User: The target is a thioredoxin domain-containing protein from Bacillaceae: MKEITRSNWDSVIEQSLDKPYFLYLETPLCGTCKMGKKMLEVAVETIRVQKDENIAVGVSNINEMPELASKYGVTSVPCLLILSRGIVMNRIYALQSAGNIYQLMLKSVEKG

The starting binder is a nanobody: EVQLVESGGGLVQPGGSLRLSCAASGFVSSLKVMGWFRQAPGQEREFVALIDLSSGDTDYEDSAKGRFTISRDNAKNTVYLQMNSLKPEDTGVYFCAADPSHSTLYTLFKYWGQGTQVTVSS

Folding the sequences together gives this model.
């Protein structure tokens, strides 16, 4: 999954114009963030293999990009954002399982 | 209730070093994370370094990596920031902050110190 920083942030907006962009917000000291990131990786890979679909997804350390919290209304980490045309459509704090993330991503892409 | 008191700021030449200290008092057993943040005049407060008080794991903002080291002395309830190779752009007020949760965004941390001035100037 691509690391998102200020230097490549424009790519998030650009990729969100035509299809949903999934932005995972974390911090390195957050244990639940580490677990959620693993589940997200599994879900993204499963969709790529089973659906032949490349999910637009990135990961950002919110401590390095604190402006995302106010811009998208994020109150804690981990948080999975679903962006469309640069606008937040969903904020997901409770990822629960790779299976739940898989279904969430499929529903978001299929609506598109 | 937790109080945080910073010390160790001052005036230093470019390339110099400073060591900041943050002493925590009160109900310190509730704390999970402590760190350092800085604010230059006319700018927003920004992340510098964080340390997990249990594991000792750390996180640094990119420009601090290799120059700054955060450390802890749990017996003294004190966290340190060793700042080496200081640059004029490091100038600002350095705040200590702490929180009882690893999941809290640092802008929402519960406890903050009053800050200590660091000035890097020739």
């Amino acid at each position: 999954m691509k690391e998102i920083t200020r230097s490549n942030w424009d790519s998030v907006i650009e990729q969100s114009l035509d299809k949903p962009y999934f932005l995972y917000l974390e911090t390195p000291l957050c244990g639940t963030c580490k677990m959620g990131k693993k589940m997200l990786e599994v879900a993204v890979e499963t969709i790529r293999v089973q659906k032949d679909e490349n999910i637009a997804v990135g990961v950002s350390n919110i401590n390095e990009m604190p402006e995302l919290a106010s811009k998208y209304g994020v109150t804690s980490v981990p948080c999975l954002l679903i962006l469309s045309r640069g606008i937040v459509m969903n904020r997901i704090y409770a990822l629960q399982s790779a299976g739940n993330i898989y279904q969430l991503m499929l529903k978001s892409v299929e609506k598109g | 209730e937790v109080q945080l008191v910073e010390s160790g700021g001052g005036l230093v030449q470019p390339g110099g070093s400073l060591r900041l200290s943050c002493a925590a008092s009160g109900f310190v057993s509730s704390l999970k994370v402590m760190g350092w943040f800085r604010q230059a005049p006319g700018q927003e407060r920004e992340f510098v370094a964080l340390i997990d008080l249990s594991s000792g794991d750390t996180d640094y903002e990119d420009s601090a990596k290799g120059r700054f080291t955060i450390s802890r002395d749990n017996a003294k309830n004190t966290v340190y920031l060793q700042m080496n190779s200081l640059k004029p752009e490091d100038t600002g007020v350095y705040f200590c902050a702490a929180d009882p949760s690893h999941s809290t965004l640092y802008t929402l941390f519960k406890y903050w110190g009053q800050g200590t001035q660091v000035t890097v100037s020739s």

Where do they meet?

Reply: Mainly at the target's Pro28 and Leu29, Asn61 to Pro66, and Thr75 to Val77. The binder's CDR3 loop supplies His102, Ser103, Leu105 and Tyr106, supported by Asp59 in CDR2 and Phe47 in the framework. Numbering runs sequentially along each chain. All structures and binding effects here are predictions, and none of these binders has been made or tested.

User: What do the binder mutations D57W and H102W do?

Reply: They are predicted to weaken binding greatly. In the starting design, binder Asp57 grazes target Leu29 and Lys34, while His102 of CDR3 rests against that leucine. The variant has no reliable pose. Two bulky rings may crowd the site, but their effects cannot be separated.

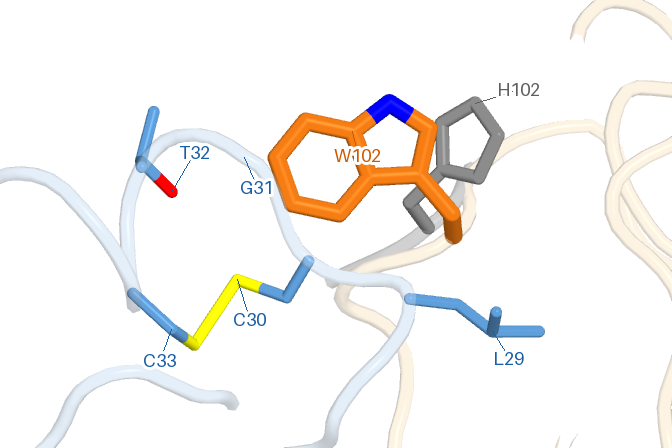
H102W overlaid on the earlier pose near target Leu29 to Cys33, with the old side chain gray, the new one orange and target residues blue. Each close-up shows one of several predicted models, with close polar atoms joined by dashes; the description keeps to bonds found in a majority of the models.

User: And D52E with D59L, both in CDR2?

Reply: Predicted binding is much weaker than at the start. Binder Asp52 only brushes target Leu29, but binder Asp59 meets target Pro28 and hydrogen-bonds to Asn61. A leucine side chain cannot make that bond, although without a trustworthy pose the cause stays open.

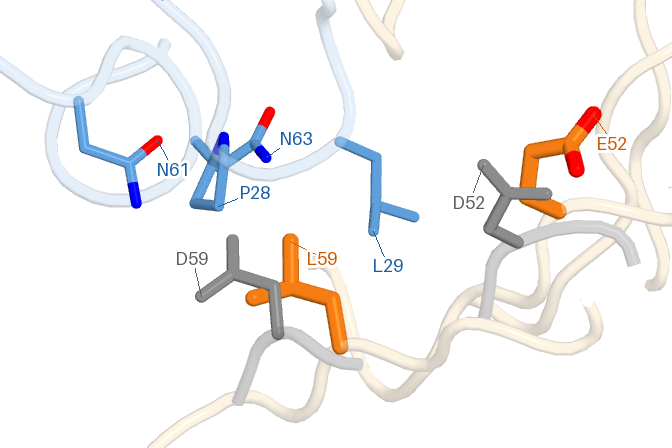
D52E and D59L beside target Pro28, Leu29, Asn61 and Asn63.

User: How about H102N and L108H?

Reply: This pair is expected to hurt. Binder His102 lies against target Leu29, and binder Leu108 just reaches target Thr75. Smaller or more polar replacements might cover these spots less well, but the variant's placement is uncertain.

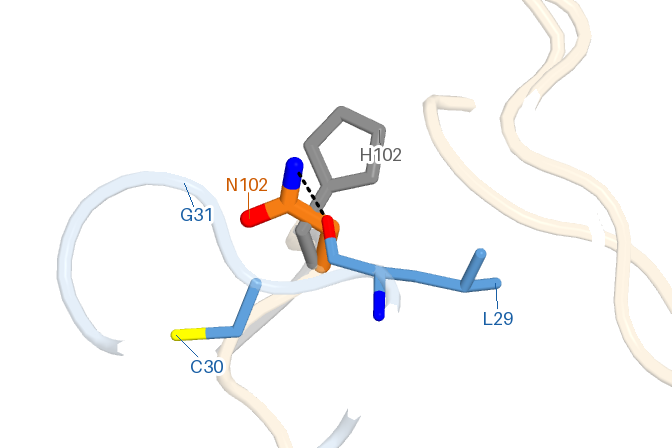
H102N near target Leu29, Cys30 and Gly31.

User: What happens with H102L and S103Q?

Reply: Predicted binding is stronger, so this becomes the template, the best design so far on which new mutations are made and judged. Binder Gln103 keeps serine's hydrogen bonds to the backbone of target Val77, and now also leans on that valine and bonds to target Thr32. Binder Leu102 trades histidine's packing for light contact with target Thr27, Leu29, Cys30 and Val77, while binder Leu108 settles onto target Thr75. Glutamine's longer reach may contribute, but neither mutation is isolated.

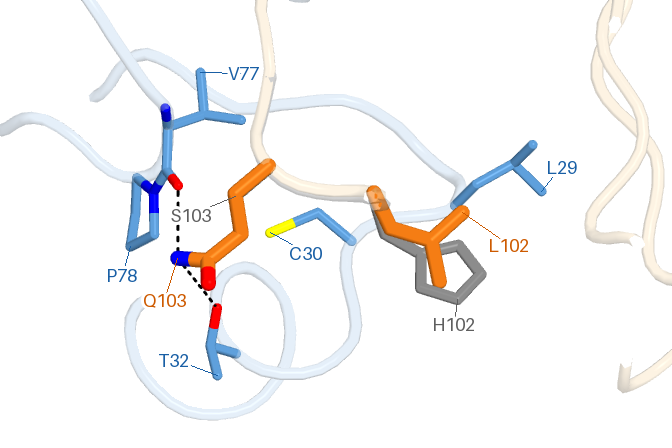
H102L and S103Q with target Leu29, Cys30, Thr32, Val77 and Pro78.

User: What about D57E with D59L?

Reply: The predicted effect is negative. Binder Glu57 reaches target Leu29 more fully than aspartate and forms a salt bridge with target Lys34. Binder Leu59 touches target Pro28 and Leu29, as the template's aspartate does. Elsewhere, binder Tyr106 gains a backbone hydrogen bond to target Asn63 but leaves Pro66, and binder Phe47 loses target Asn63. The lost packing may outweigh the gains.

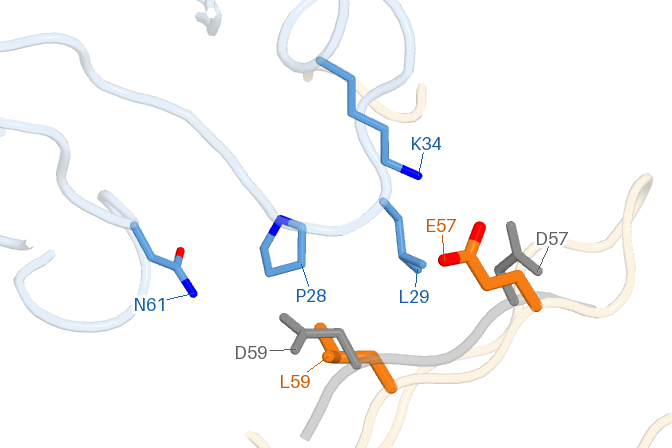
D57E and D59L beside target Pro28, Leu29, Lys34 and Asn61.

User: And Q103I plus L105Y?

Reply: That variant is far inferior by the score. Binder Gln103 bonds to target Thr32 and Val77, and binder Leu105 nestles among target Ile62, Val74, Thr75 and Ser76. No dependable pose emerges. Isoleucine lacks glutamine's amide, and tyrosine may be too large for the leucine's niche.

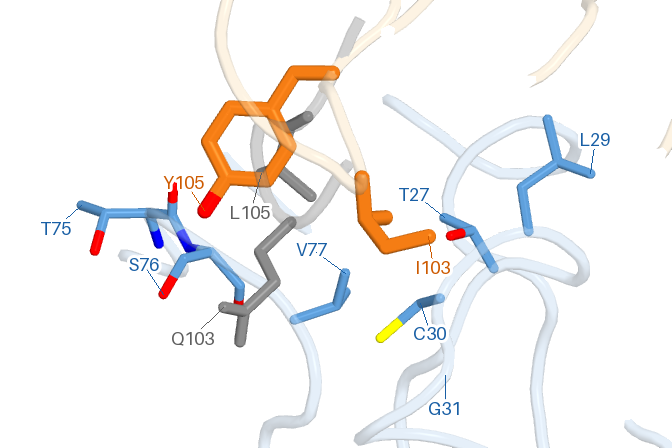
Q103I and L105Y overlaid on the template's pose, near target Leu29, Cys30 and Thr75 to Val77.

User: What does a round with L105T and Y106H give?

Reply: Much weaker predicted binding. The pair replaces binder Leu105 in its partly hydrophobic niche, and binder Tyr106, which lies against target Asn63 and Pro66. Losing nonpolar surface at both positions could be costly, though the new contacts cannot be assigned.

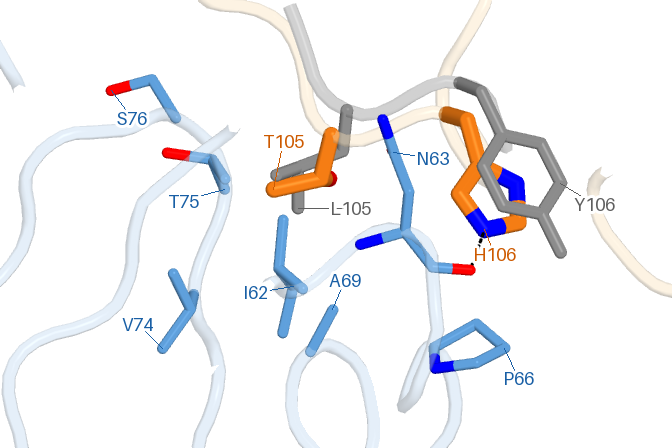
L105T and Y106H with target Ile62, Asn63, Pro66 and Val74 to Ser76.

User: And Y106Q alone?

Reply: It is expected to hurt badly. With binder Tyr106 no longer covering target Asn63 and Pro66, the nanobody cannot be placed reliably. A flexible, polar amide seems a poor partner for the proline's nonpolar ring.

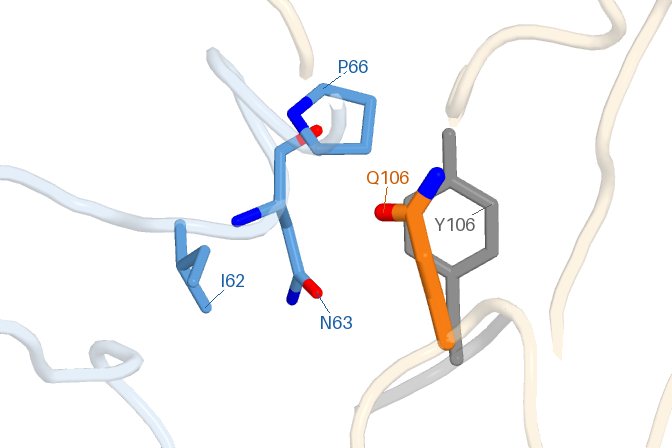
Y106Q near target Ile62, Asn63 and Pro66.

User: What about Y106A?

Reply: Predicted binding is essentially unchanged, and the template keeps tyrosine. Binder Ala106 loses target Pro66 but still touches Asn63 and adds a backbone hydrogen bond to it. Binder Leu50 also meets target Leu29, and binder Asp59 bonds to target Asn61. These gains may offset the missing ring, so ring loss alone cannot explain the glutamine result.

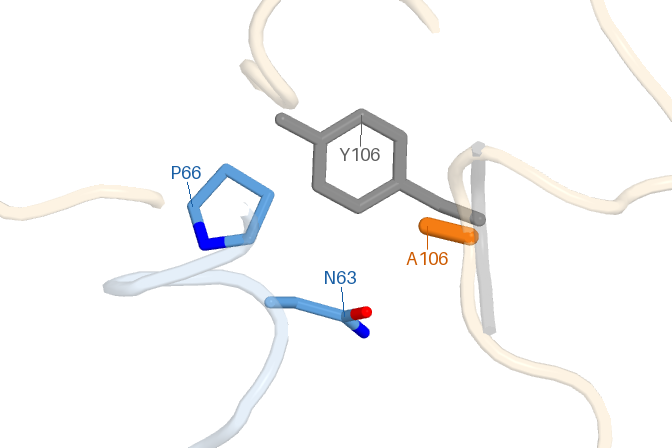
Y106A beside target Asn63 and Pro66.

User: How do D57S and Y106R fare?

Reply: Their predicted effect is strongly negative. Binder Asp57 only skims target Leu29, whereas binder Tyr106 covers target Asn63 and Pro66. A long, charged arginine may suit that patch poorly, but the pose is unresolved and the serine could share the blame.

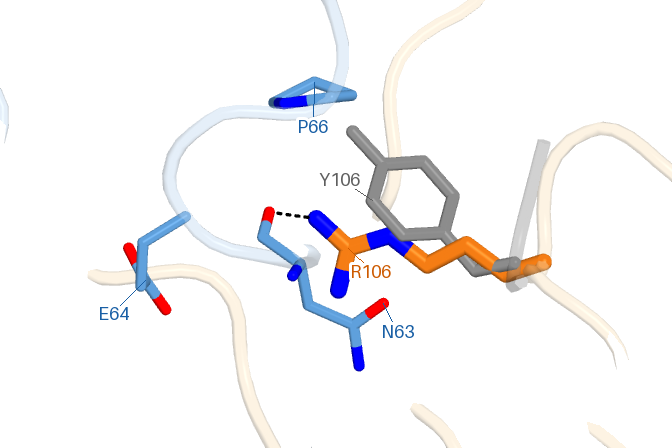
Y106R near target Asn63, Glu64 and Pro66.

User: And Y106W?

Reply: It is predicted to strengthen binding greatly, and joins H102L and S103Q in the template. Binder Trp106 keeps tyrosine's contacts with target Asn63 and Pro66 and adds a hydrogen bond to the Asn63 backbone. Tryptophan combines a broad nonpolar face with an NH donor, which probably suits a proline beside an available carbonyl. As the only mutation, it earns the credit.

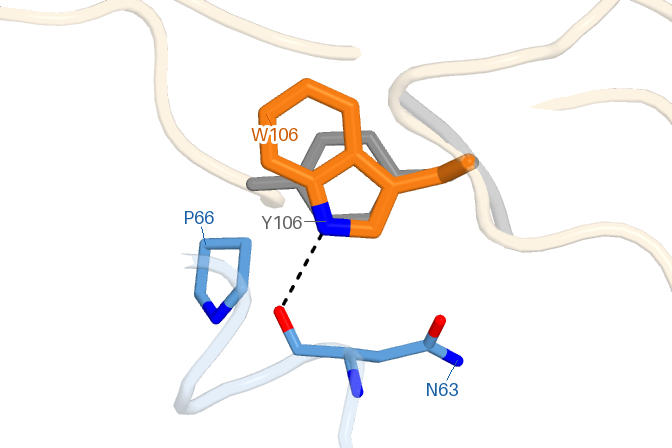
Y106W beside target Asn63 and Pro66.

User: What follows from D59V with Q103N?

Reply: Binding is predicted to be far weaker. Binder Val59 touches target Pro28 and Leu29 but loses aspartate's bond to Asn61. Binder Asn103 keeps the bonds to target Val77 and makes one to Thr32 that the current template lacks, yet gives up glutamine's packing against the valine. Either loss could matter.

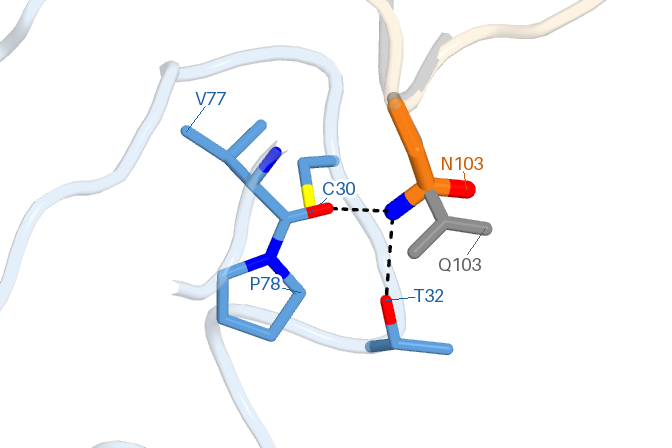
Q103N with target Cys30, Thr32, Val77 and Pro78.

User: And Q103L with L105N?

Reply: This round's variant is greatly inferior by the score. It removes binder Gln103's amide beside target Val77, and puts a polar group where binder Leu105 meets target Ile62 and Val74. That may mismatch both spots, though there is no credible pose to confirm it.

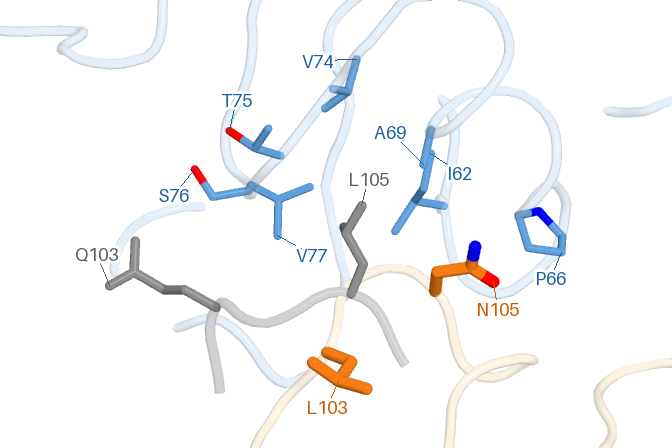
Q103L and L105N near target Ile62, Pro66, Ala69 and Val74 to Val77.

User: What about D52L and D59L?

Reply: Together they are expected to hurt severely. Binder Asp52 sits at the edge of target Leu29, and binder Asp59 contacts target Pro28 and bonds to Asn61. The variant's binding geometry is unclear, but simply making CDR2 greasier does not appear to pay.

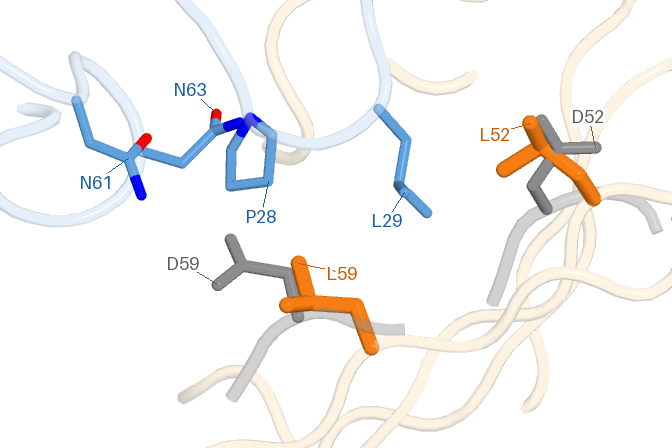
D52L and D59L beside target Pro28, Leu29, Asn61 and Asn63.

User: How does D59W with L105I compare?

Reply: The predicted effect is sharply negative. Binder Ile105 retains leucine's target partners, Ile62 and Val74 to Ser76. Binder Trp59 covers target Pro28 and Leu29 without the Asn61 bond. Binder Leu102 even gains a backbone hydrogen bond to target Thr27, and binder Thr107 reaches target Pro66. The contacts do not readily explain so large a drop.

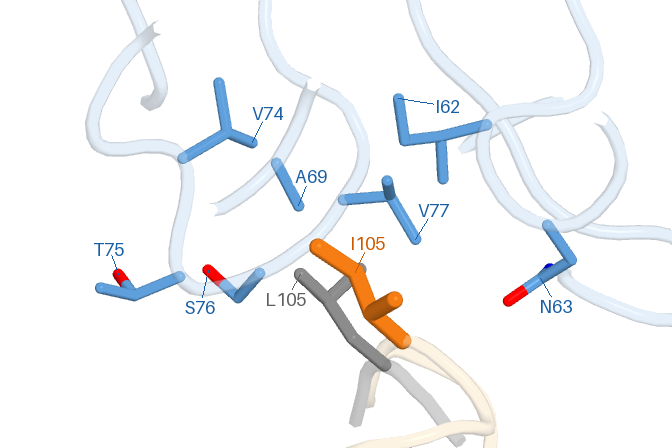
L105I among target Ile62, Asn63, Ala69 and Val74 to Val77.

User: And D59S with L105V?

Reply: Predicted binding is much stronger, and both enter the template. Binder Val105 loses leucine's contact with target Val74, keeps Ile62, Thr75 and Ser76, and gains a backbone-to-backbone hydrogen bond with Thr75. The shorter side chain may let the backbones draw closer. Binder Ser59 touches target Pro28 and Leu29 without bonding to Asn61, so that bond appears dispensable. Binder Phe47 also loses contact with target Glu64. Neither mutation can be credited alone.

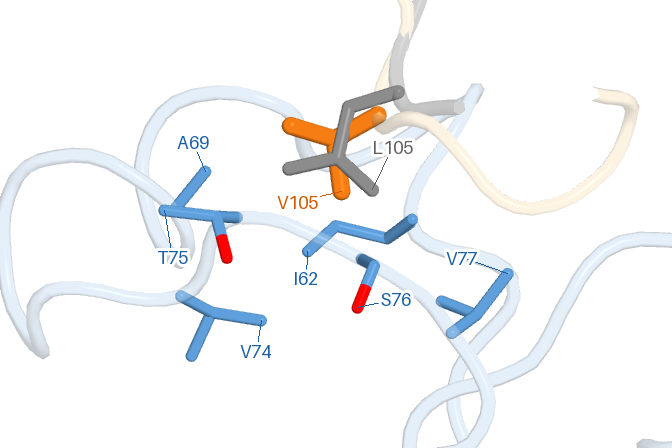
L105V among target Ile62, Ala69 and Val74 to Val77.

User: Which design is best overall?

Reply: The one carrying D59S, H102L, S103Q, L105V and Y106W, with a confidently modelled interface and far stronger predicted binding than the start: EVQLVESGGGLVQPGGSLRLSCAASGFVSSLKVMGWFRQAPGQEREFVALIDLSSGDTSYEDSAKGRFTISRDNAKNTVYLQMNSLKPEDTGVYFCAADPSLQTVWTLFKYWGQGTQVTVSS

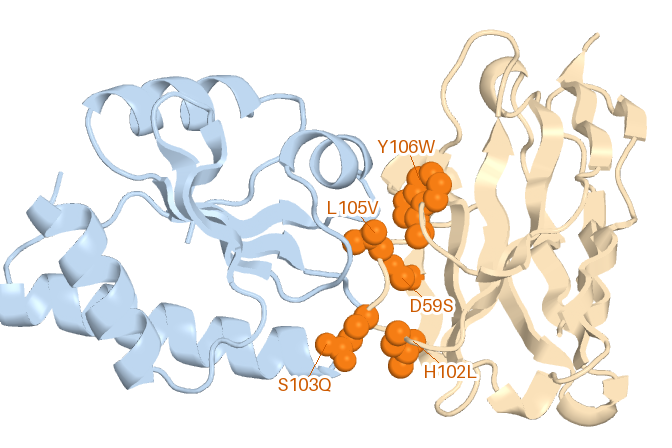
The whole final complex, with the target pale blue, the binder pale orange and side chains that differ from the start as orange spheres.

User: What does this target want from a binder?

Reply: The predictions favor a CDR3 that pairs its backbone with target Thr75 and Val77, with binder positions 103, 105 and 106 carrying the interface. At 103 they favor glutamine, long enough to both hydrogen-bond and pack. At 105 they favor a compact nonpolar valine against target Ile62, and at binder position 59 a small serine beside target Pro28 and Leu29. Those preferences come from paired mutations. The clearest evidence is for binder Trp106, covering target Asn63 and Pro66.

They disfavor glutamine at binder position 106, although alanine is tolerated. Less certainly, since the mutations come in pairs, they disfavor arginine or histidine at 106, polar or aromatic residues at 105, asparagine or aliphatic residues at 103, and hydrophobic residues at 59. Binder Glu61 and Asp62 remain near the like-charged target Glu64, a possible repulsion that no round probes directly.